Engineer: The target is the halobacterial output domain-containing protein from Haloferax, possibly just one domain of it: MPAEKVPLSIAVVEAVADAQRLDPLNLPAPLTDAVDPDALDALFRNGTGHVSFDYCGNKVTAGADGSVEVTPLKEV

The starting antibody Fv, numbered sequentially along each chain, is: VH: EVQLQQSGPELVKPGASVKMSCKASGYTFTDNAMHWVKQKPGQGLEWIGYILPKYGYAKYNEKFKGKATLTSDKSSSTAYMELSSLASEDSAVYYCARHDGGKPFAYWGQGTLVTVSA VL: NIMMTQSPSSLAVSAGEKVTMSCKSSQSLFHSESQKNYLAWYQQKPGQSPKLLIYWASTRASGVPDRFTGSGSGTDFTLTISSVQAEDLAVYYCHQNIKTNTFGGGTKLEIK

This is the structural model for those sequences.
């Protein structure tokens, strides 16, 4: 099996899809509507940190370690 | 017009591997997942997995992990599936398929027949 | 895992008759945020690839005759052919894609 790390953009899409209980390919908007997926994949290089943005009605926090936290945005 | 052209039939021996292709045209290959579906003779359809050609990222039905390997070549707009350690239960027609927006599996290849025989 | 059960497994009817076939899922296919049921129907004629007929439970794909009607919601879905034609000889599959992809076992339609 490939041991390569999952690109952060894919990890974000999968985490948001899981939070919405929907297949990633059925999400209502592509990630590019919220952030540049290629920029996200290259953002941390070998460093530390995290980035937060809104996507598909959620606050998404993605870390350099590949972690993704998804929190539904409050209505209004 | 979207077209998915699959490679020809394969007759293979148990224990061998086979690699089949699905050449896409009529759209931007890297913008869409390419799915693979198995159909044993006279039987129903079973989803194998998909590849995202932009990333080379594949996701599998758990049943097919270790059996199927999905790859792609962006320069030729071609998706590939390799089946390993072939056995009689792997004899089937294998389709590639693609969504069209919200329309699941709107486009299908013509299928590749794999026959595993001693 | 979402299981999909189709019934009957086969049936035979005369041309012009109405046909109804059932598809049931082990979990709801209705997604409240999108207001859609992620249920599709495919027709597979002998020797051919599957062809998409219906998606989102009740929306006909382009070029599909209006004698094909999808209905149902949640876990119970129906495909109806209002006046069967000879060219409708096929196996019909339902398919869920709310989470991964699962096909039903198929309903084989024969024309007497």

Analyst: All structures here are computed, and every verdict on binding comes from a prediction about the interface, not a measurement.

Engineer: In the first trial, do the light chain (LC) changes Y38L and I98R help or hurt?

Analyst: They hurt badly, in the prediction. In the starting design, LC Tyr38 rests against target Leu22 and Asn26, and LC Ile98 forms a backbone hydrogen bond with target Asp23. The variant has no reliable pose, so the responsible change is unclear. The start remains the incumbent, the best design so far.

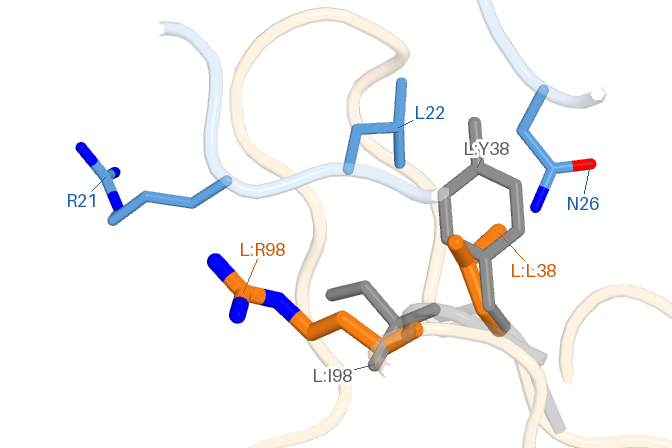
LC Y38L and I98R overlaid on the earlier pose near target Arg21, Leu22 and Asn26, with old side chains gray, new ones orange and target residues blue. In every panel, a dashed line is a polar contact in that particular model; the text counts only contacts that most of the models share.

Engineer: Rate the heavy chain (HC) change G101M for binding.

Analyst: Most likely neutral, so it is dropped. HC Gly101 has no consistent contact, while methionine reaches target Pro30. HC Tyr55 also gains target Pro7, and HC His99 engages target Leu25, yet these additions bring no clear predicted benefit.

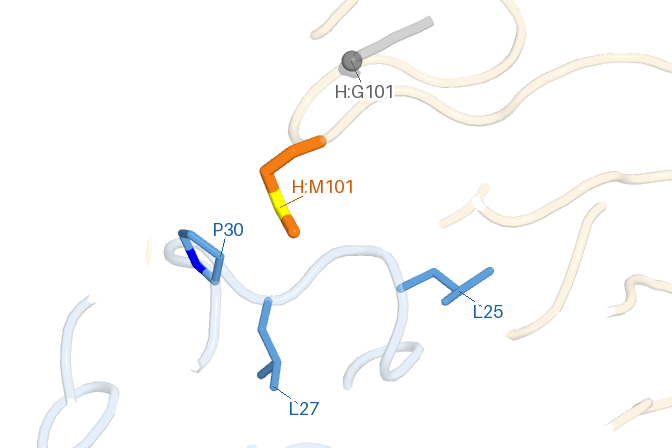
HC G101M with target Leu25, Leu27 and Pro30.

Engineer: Could HC K103P with LC K99L weaken the interaction?

Analyst: Unlikely; the pair is predicted to strengthen it and becomes the incumbent. LC Lys99 only grazes target Asp18 and Asp23, whereas leucine settles against target Leu22, a plausible hydrophobic gain. HC 103 has no lasting contact either way, though proline might stiffen CDR-H3. The HC Tyr55 and His99 contacts from the previous trial also appear. Neither change can take sole credit.

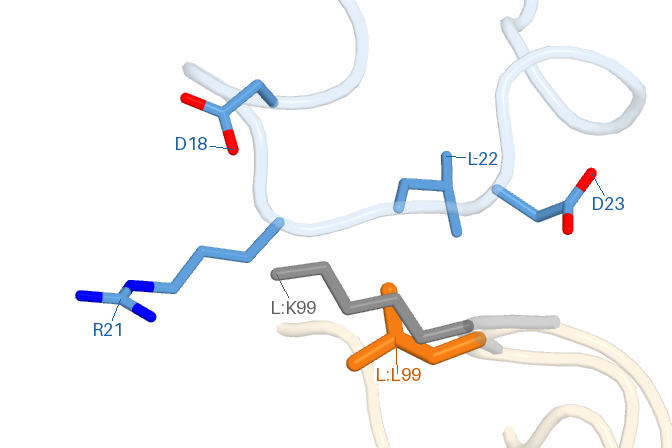
LC K99L with target Asp18, Arg21, Leu22 and Asp23.

Engineer: Do HC K54V and K59R help or hurt?

Analyst: They are predicted to hurt. HC Lys54 and Lys59 form salt bridges with target Asp38 and Glu14, respectively. Valine loses touch, and arginine, though still positive, lies against target Pro24 instead. Losing those charge pairs probably explains the decline, and the incumbent stays.

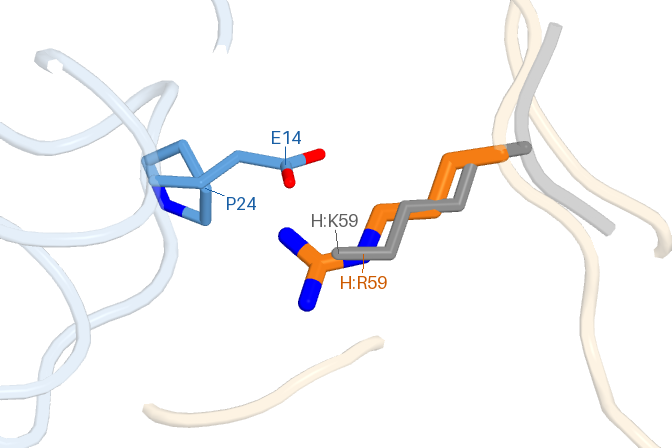
HC K59R with target Glu14 and Pro24.

Engineer: How would you rate HC Y55W with LC H31L?

Analyst: Very harmful, by prediction, with no trustworthy pose. In the incumbent, HC Tyr55 covers target Pro7 and Ile10 and hydrogen-bonds to target Ser9. LC His31 contacts target Leu22 and bonds to the target's Gln20 backbone. Tryptophan may be too bulky and leucine's side chain cannot hydrogen-bond, so either could be responsible.

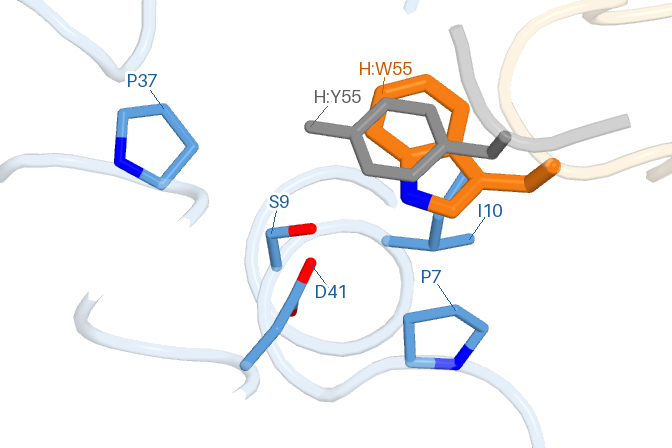
HC Y55W with target Pro7, Ser9, Ile10, Pro37 and Asp41.

Engineer: Could HC Y50R with HC H99N weaken binding?

Analyst: Unlikely; predicted binding stays similar, and neither is kept. HC 50 trades packing on target Leu25 for a salt bridge to target Glu14. At HC 99, histidine's hydrogen bonds to target Leu25 and Asn26 disappear, and asparagine only brushes that leucine. The new charge pair may offset the losses.

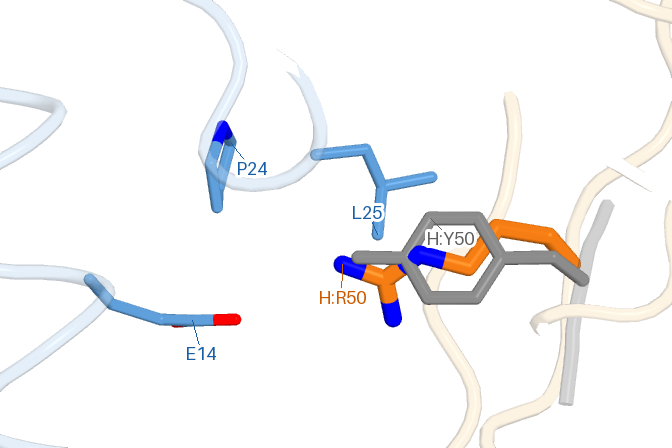
HC Y50R with target Glu14, Pro24 and Leu25.

Engineer: Do HC A33I and LC Y38H help or hurt?

Analyst: They hurt severely in the model, leaving no dependable pose. HC Ala33 sits against target Leu25, where isoleucine may not fit. At LC 38, histidine offers a smaller, more polar ring for target Leu22. Both explanations are tentative.

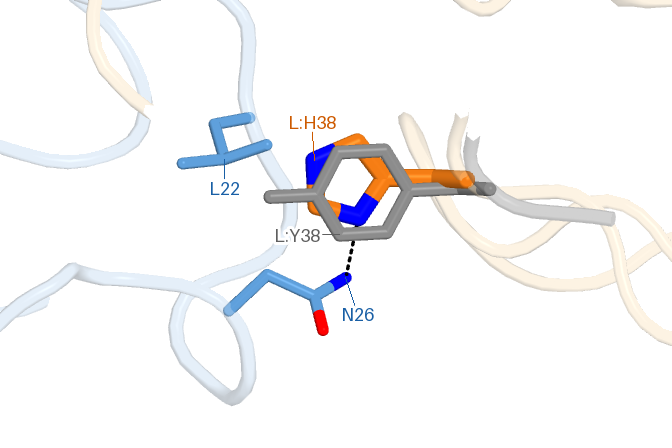
LC Y38H with target Leu22 and Asn26.

Engineer: Rate HC Y55S together with LC Y38A.

Analyst: Most likely very harmful, and the model cannot place the binder with confidence. The pair removes the rings that cover target Pro7 and Ile10 on one side and target Leu22 and Asn26 on the other. Such small replacements presumably leave both patches uncovered.

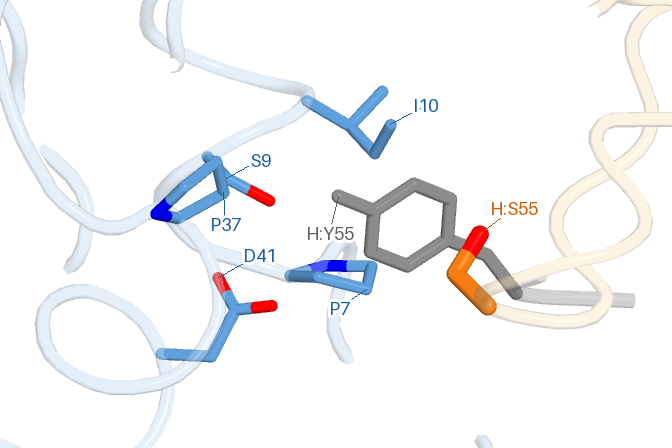
HC Y55S with target Pro7, Ser9, Ile10, Pro37 and Asp41.

Engineer: Could LC N97D weaken the interaction?

Analyst: Yes, it likely weakens it. LC 97 keeps its backbone hydrogen bond to target Asn26 and adds a side-chain bond, but HC His99 loses its bond to the target's Leu25 backbone. A negative charge may disturb this polar network, so the incumbent keeps asparagine.

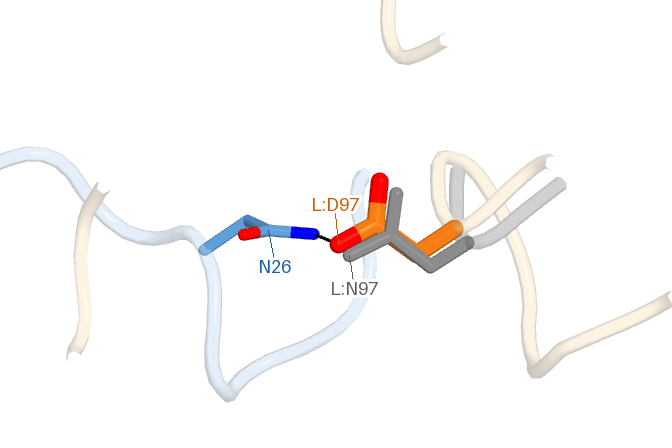
LC N97D with target Asn26.

Engineer: On the incumbent carrying HC Pro103 and LC Leu99, does HC G101M help or hurt?

Analyst: It is predicted to help and joins the incumbent. Glycine skims target Leu25 and Asn26, while methionine lightly touches the target from Leu27 to Pro30. Such faint contacts do not explain the gain, but the earlier neutral result suggests that the surrounding sequence matters.

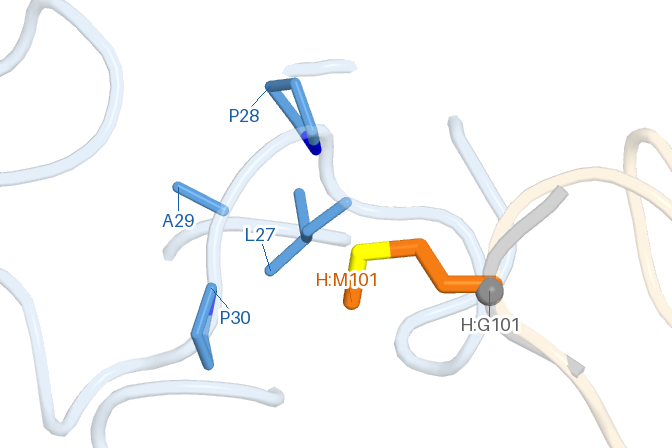
HC G101M with target Leu27, Pro28, Ala29 and Pro30.

Engineer: How does HC Y55M rate?

Analyst: Harmful, most likely, so tyrosine stays. Methionine retains the contact with target Ile10 and also touches target Ser9, but neighboring HC Lys54 loses its salt bridge to target Asp38. The rigid ring may help position this part of CDR-H2.

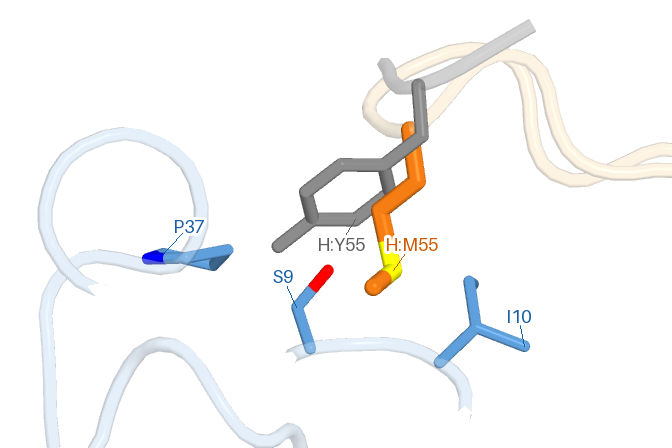
HC Y55M, with the old binder overlaid on the new pose, near target Ser9, Ile10 and Pro37.

Engineer: Could HC Y57F with LC Y38S weaken binding?

Analyst: Yes, weaker binding is predicted. HC Phe57 still meets target Ile10 but lacks the hydroxyl that bonds to target Glu14. LC Ser38 no longer holds target Leu22 or Asn26, although LC Ile98 picks up that leucine. Either loss could matter, and both changes are dropped.

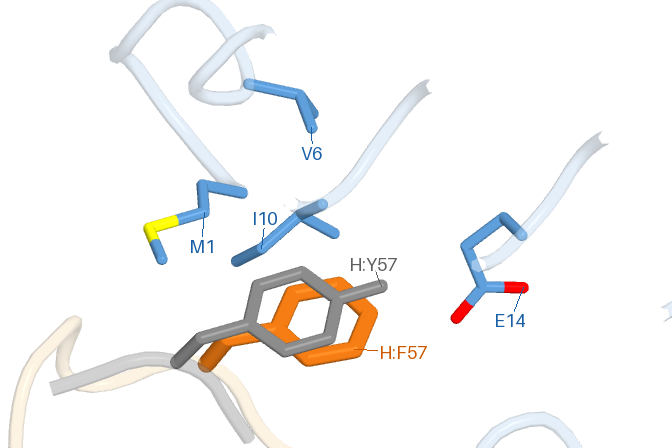
HC Y57F with target Met1, Val6, Ile10 and Glu14.

Engineer: Do LC S34V and Y38F help or hurt?

Analyst: They help, according to the prediction, and both enter the incumbent. LC Val34 rests on target Pro28, where serine had no stable contact. LC Phe38 preserves the packing against target Leu22 and Asn26, suggesting that the hydroxyl is dispensable. LC Leu99 also reaches target Arg21. Added nonpolar contact may explain the gain, though neither change is isolated.

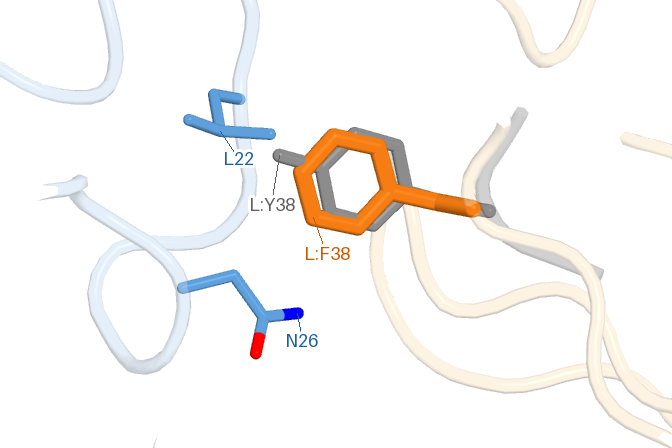
LC Y38F with target Leu22 and Asn26.

Engineer: Rate HC A33D with HC Y50W.

Analyst: Strongly harmful, most likely. HC Asp33 still touches target Leu25, putting a charge against a hydrophobic side chain. HC Trp50 gives up that leucine and only grazes target Glu14, while HC His99 loses its hydrogen bonds. New bonds to target Asp41 and Asn26 elsewhere apparently cannot compensate.

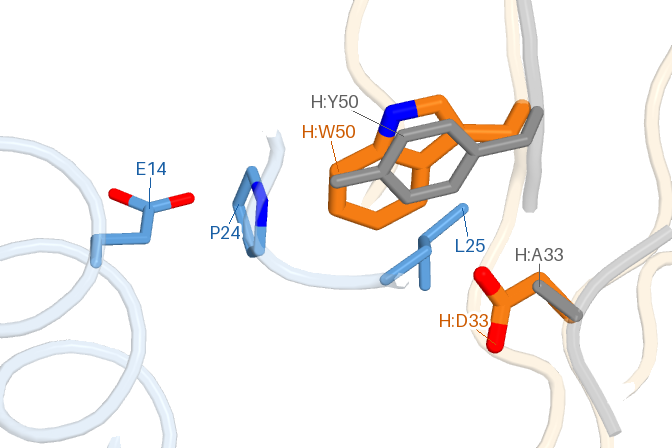
HC A33D and Y50W with target Glu14, Pro24 and Leu25.

Engineer: Could HC Y55H with LC F38I weaken the interaction?

Analyst: Yes, the pair likely weakens it. HC His55 still covers target Pro7 and Ile10, but bonds to target Asp41 instead of Ser9. LC Ile38 scarcely reaches target Leu22 and Asn26, and LC Val34 loses target Pro28. Looser light-chain packing is a plausible cause, and the incumbent stands.

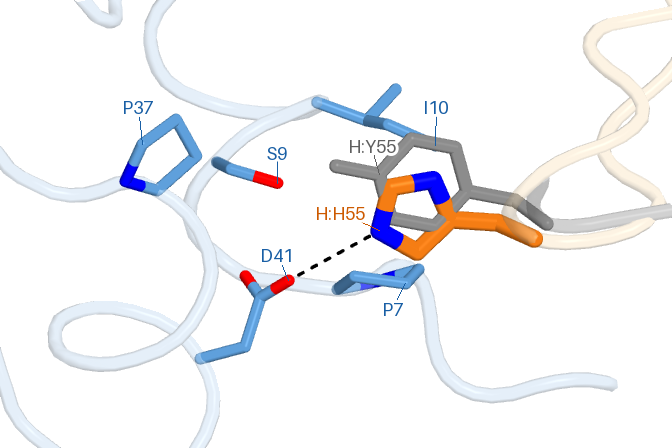
HC Y55H with target Pro7, Ser9, Ile10, Pro37 and Asp41.

Engineer: Do LC H31N and E33H help or hurt?

Analyst: Neither, by prediction, so they are not kept. LC Asn31 preserves histidine's contacts with target Gln20 and Leu22 and adds a bond to the target's Arg21 backbone. LC His33 lies against target Gln20 and Val76, where glutamate only brushed Gln20. LC Leu99 loses target Arg21, perhaps offsetting these gains.

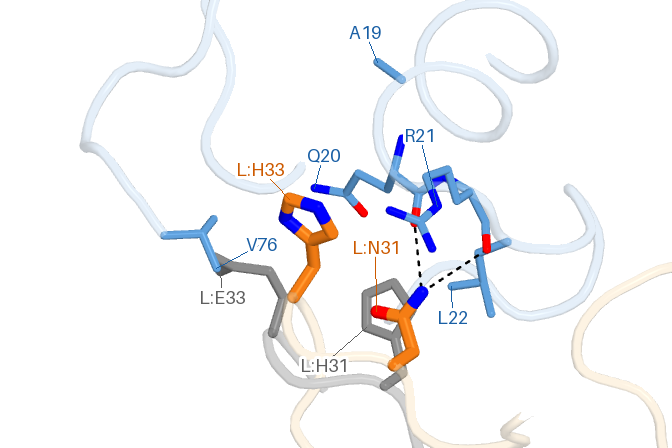
LC H31N and E33H with target Ala19, Gln20, Arg21, Leu22 and Val76.

Engineer: How would you rate HC Y55N?

Analyst: Harmful, most likely. Asparagine barely reaches target Ile10 and gives up tyrosine's contacts with target Pro7 and Ser9. LC Val34 and Leu99 also lose target Pro28 and Arg21, hinting that the tyrosine steadies the whole pose. It stays.

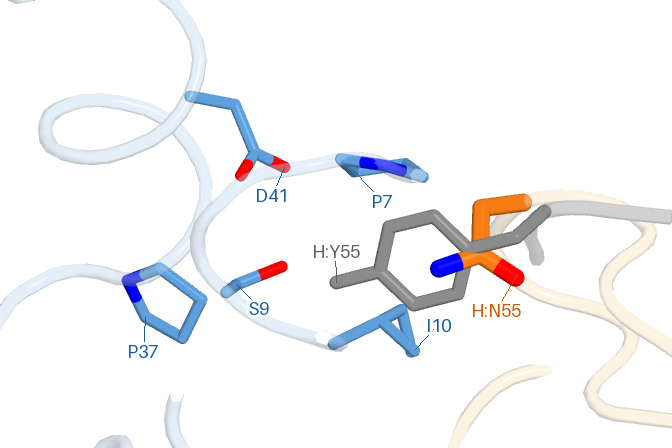
HC Y55N with target Pro7, Ser9, Ile10, Pro37 and Asp41.

Engineer: Which design is best overall?

Analyst: The incumbent, with HC G101M and K103P and LC S34V, Y38F and K99L. It is predicted to bind far better than the start, with moderate confidence in the modelled interface.

Its sequence is: VH: EVQLQQSGPELVKPGASVKMSCKASGYTFTDNAMHWVKQKPGQGLEWIGYILPKYGYAKYNEKFKGKATLTSDKSSSTAYMELSSLASEDSAVYYCARHDMGPPFAYWGQGTLVTVSA VL: NIMMTQSPSSLAVSAGEKVTMSCKSSQSLFHSEVQKNFLAWYQQKPGQSPKLLIYWASTRASGVPDRFTGSGSGTDFTLTISSVQAEDLAVYYCHQNILTNTFGGGTKLEIK

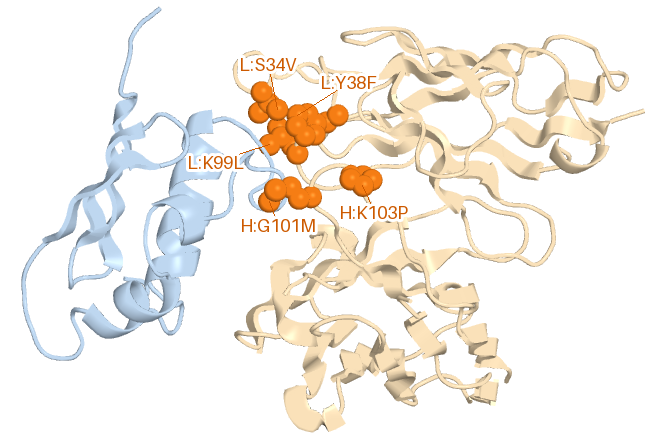
The final complex, with the target pale blue, the binder pale orange and side chains that differ from the start as orange spheres.

Engineer: What does this target want from a binder?

Analyst: Around the target's Gln20 to Pro30 stretch, the predictions favor nonpolar side chains: LC Leu99 and a phenylalanine or tyrosine at LC 38 against target Leu22, with LC Val34 and HC Met101 toward the target's prolines. A small HC Ala33 sits with HC Tyr50 and His99 around target Leu25. Hydrogen bonds come from histidine or asparagine at LC 31, and from the backbone of LC 97, 98 and 100 to target Asn26 and Asp23.

In CDR-H2, they favor HC Tyr55 and Tyr57 over target Ile10, with hydroxyls for target Ser9 and Glu14, and HC Lys54 and Lys59 paired with target Asp38 and Glu14.

They disfavor replacing HC Tyr55 or putting aspartate at LC 97. On evidence from paired changes only, they also disfavor losing those salt bridges or the six-membered ring at LC 38, and adding bulk or charge at HC 33.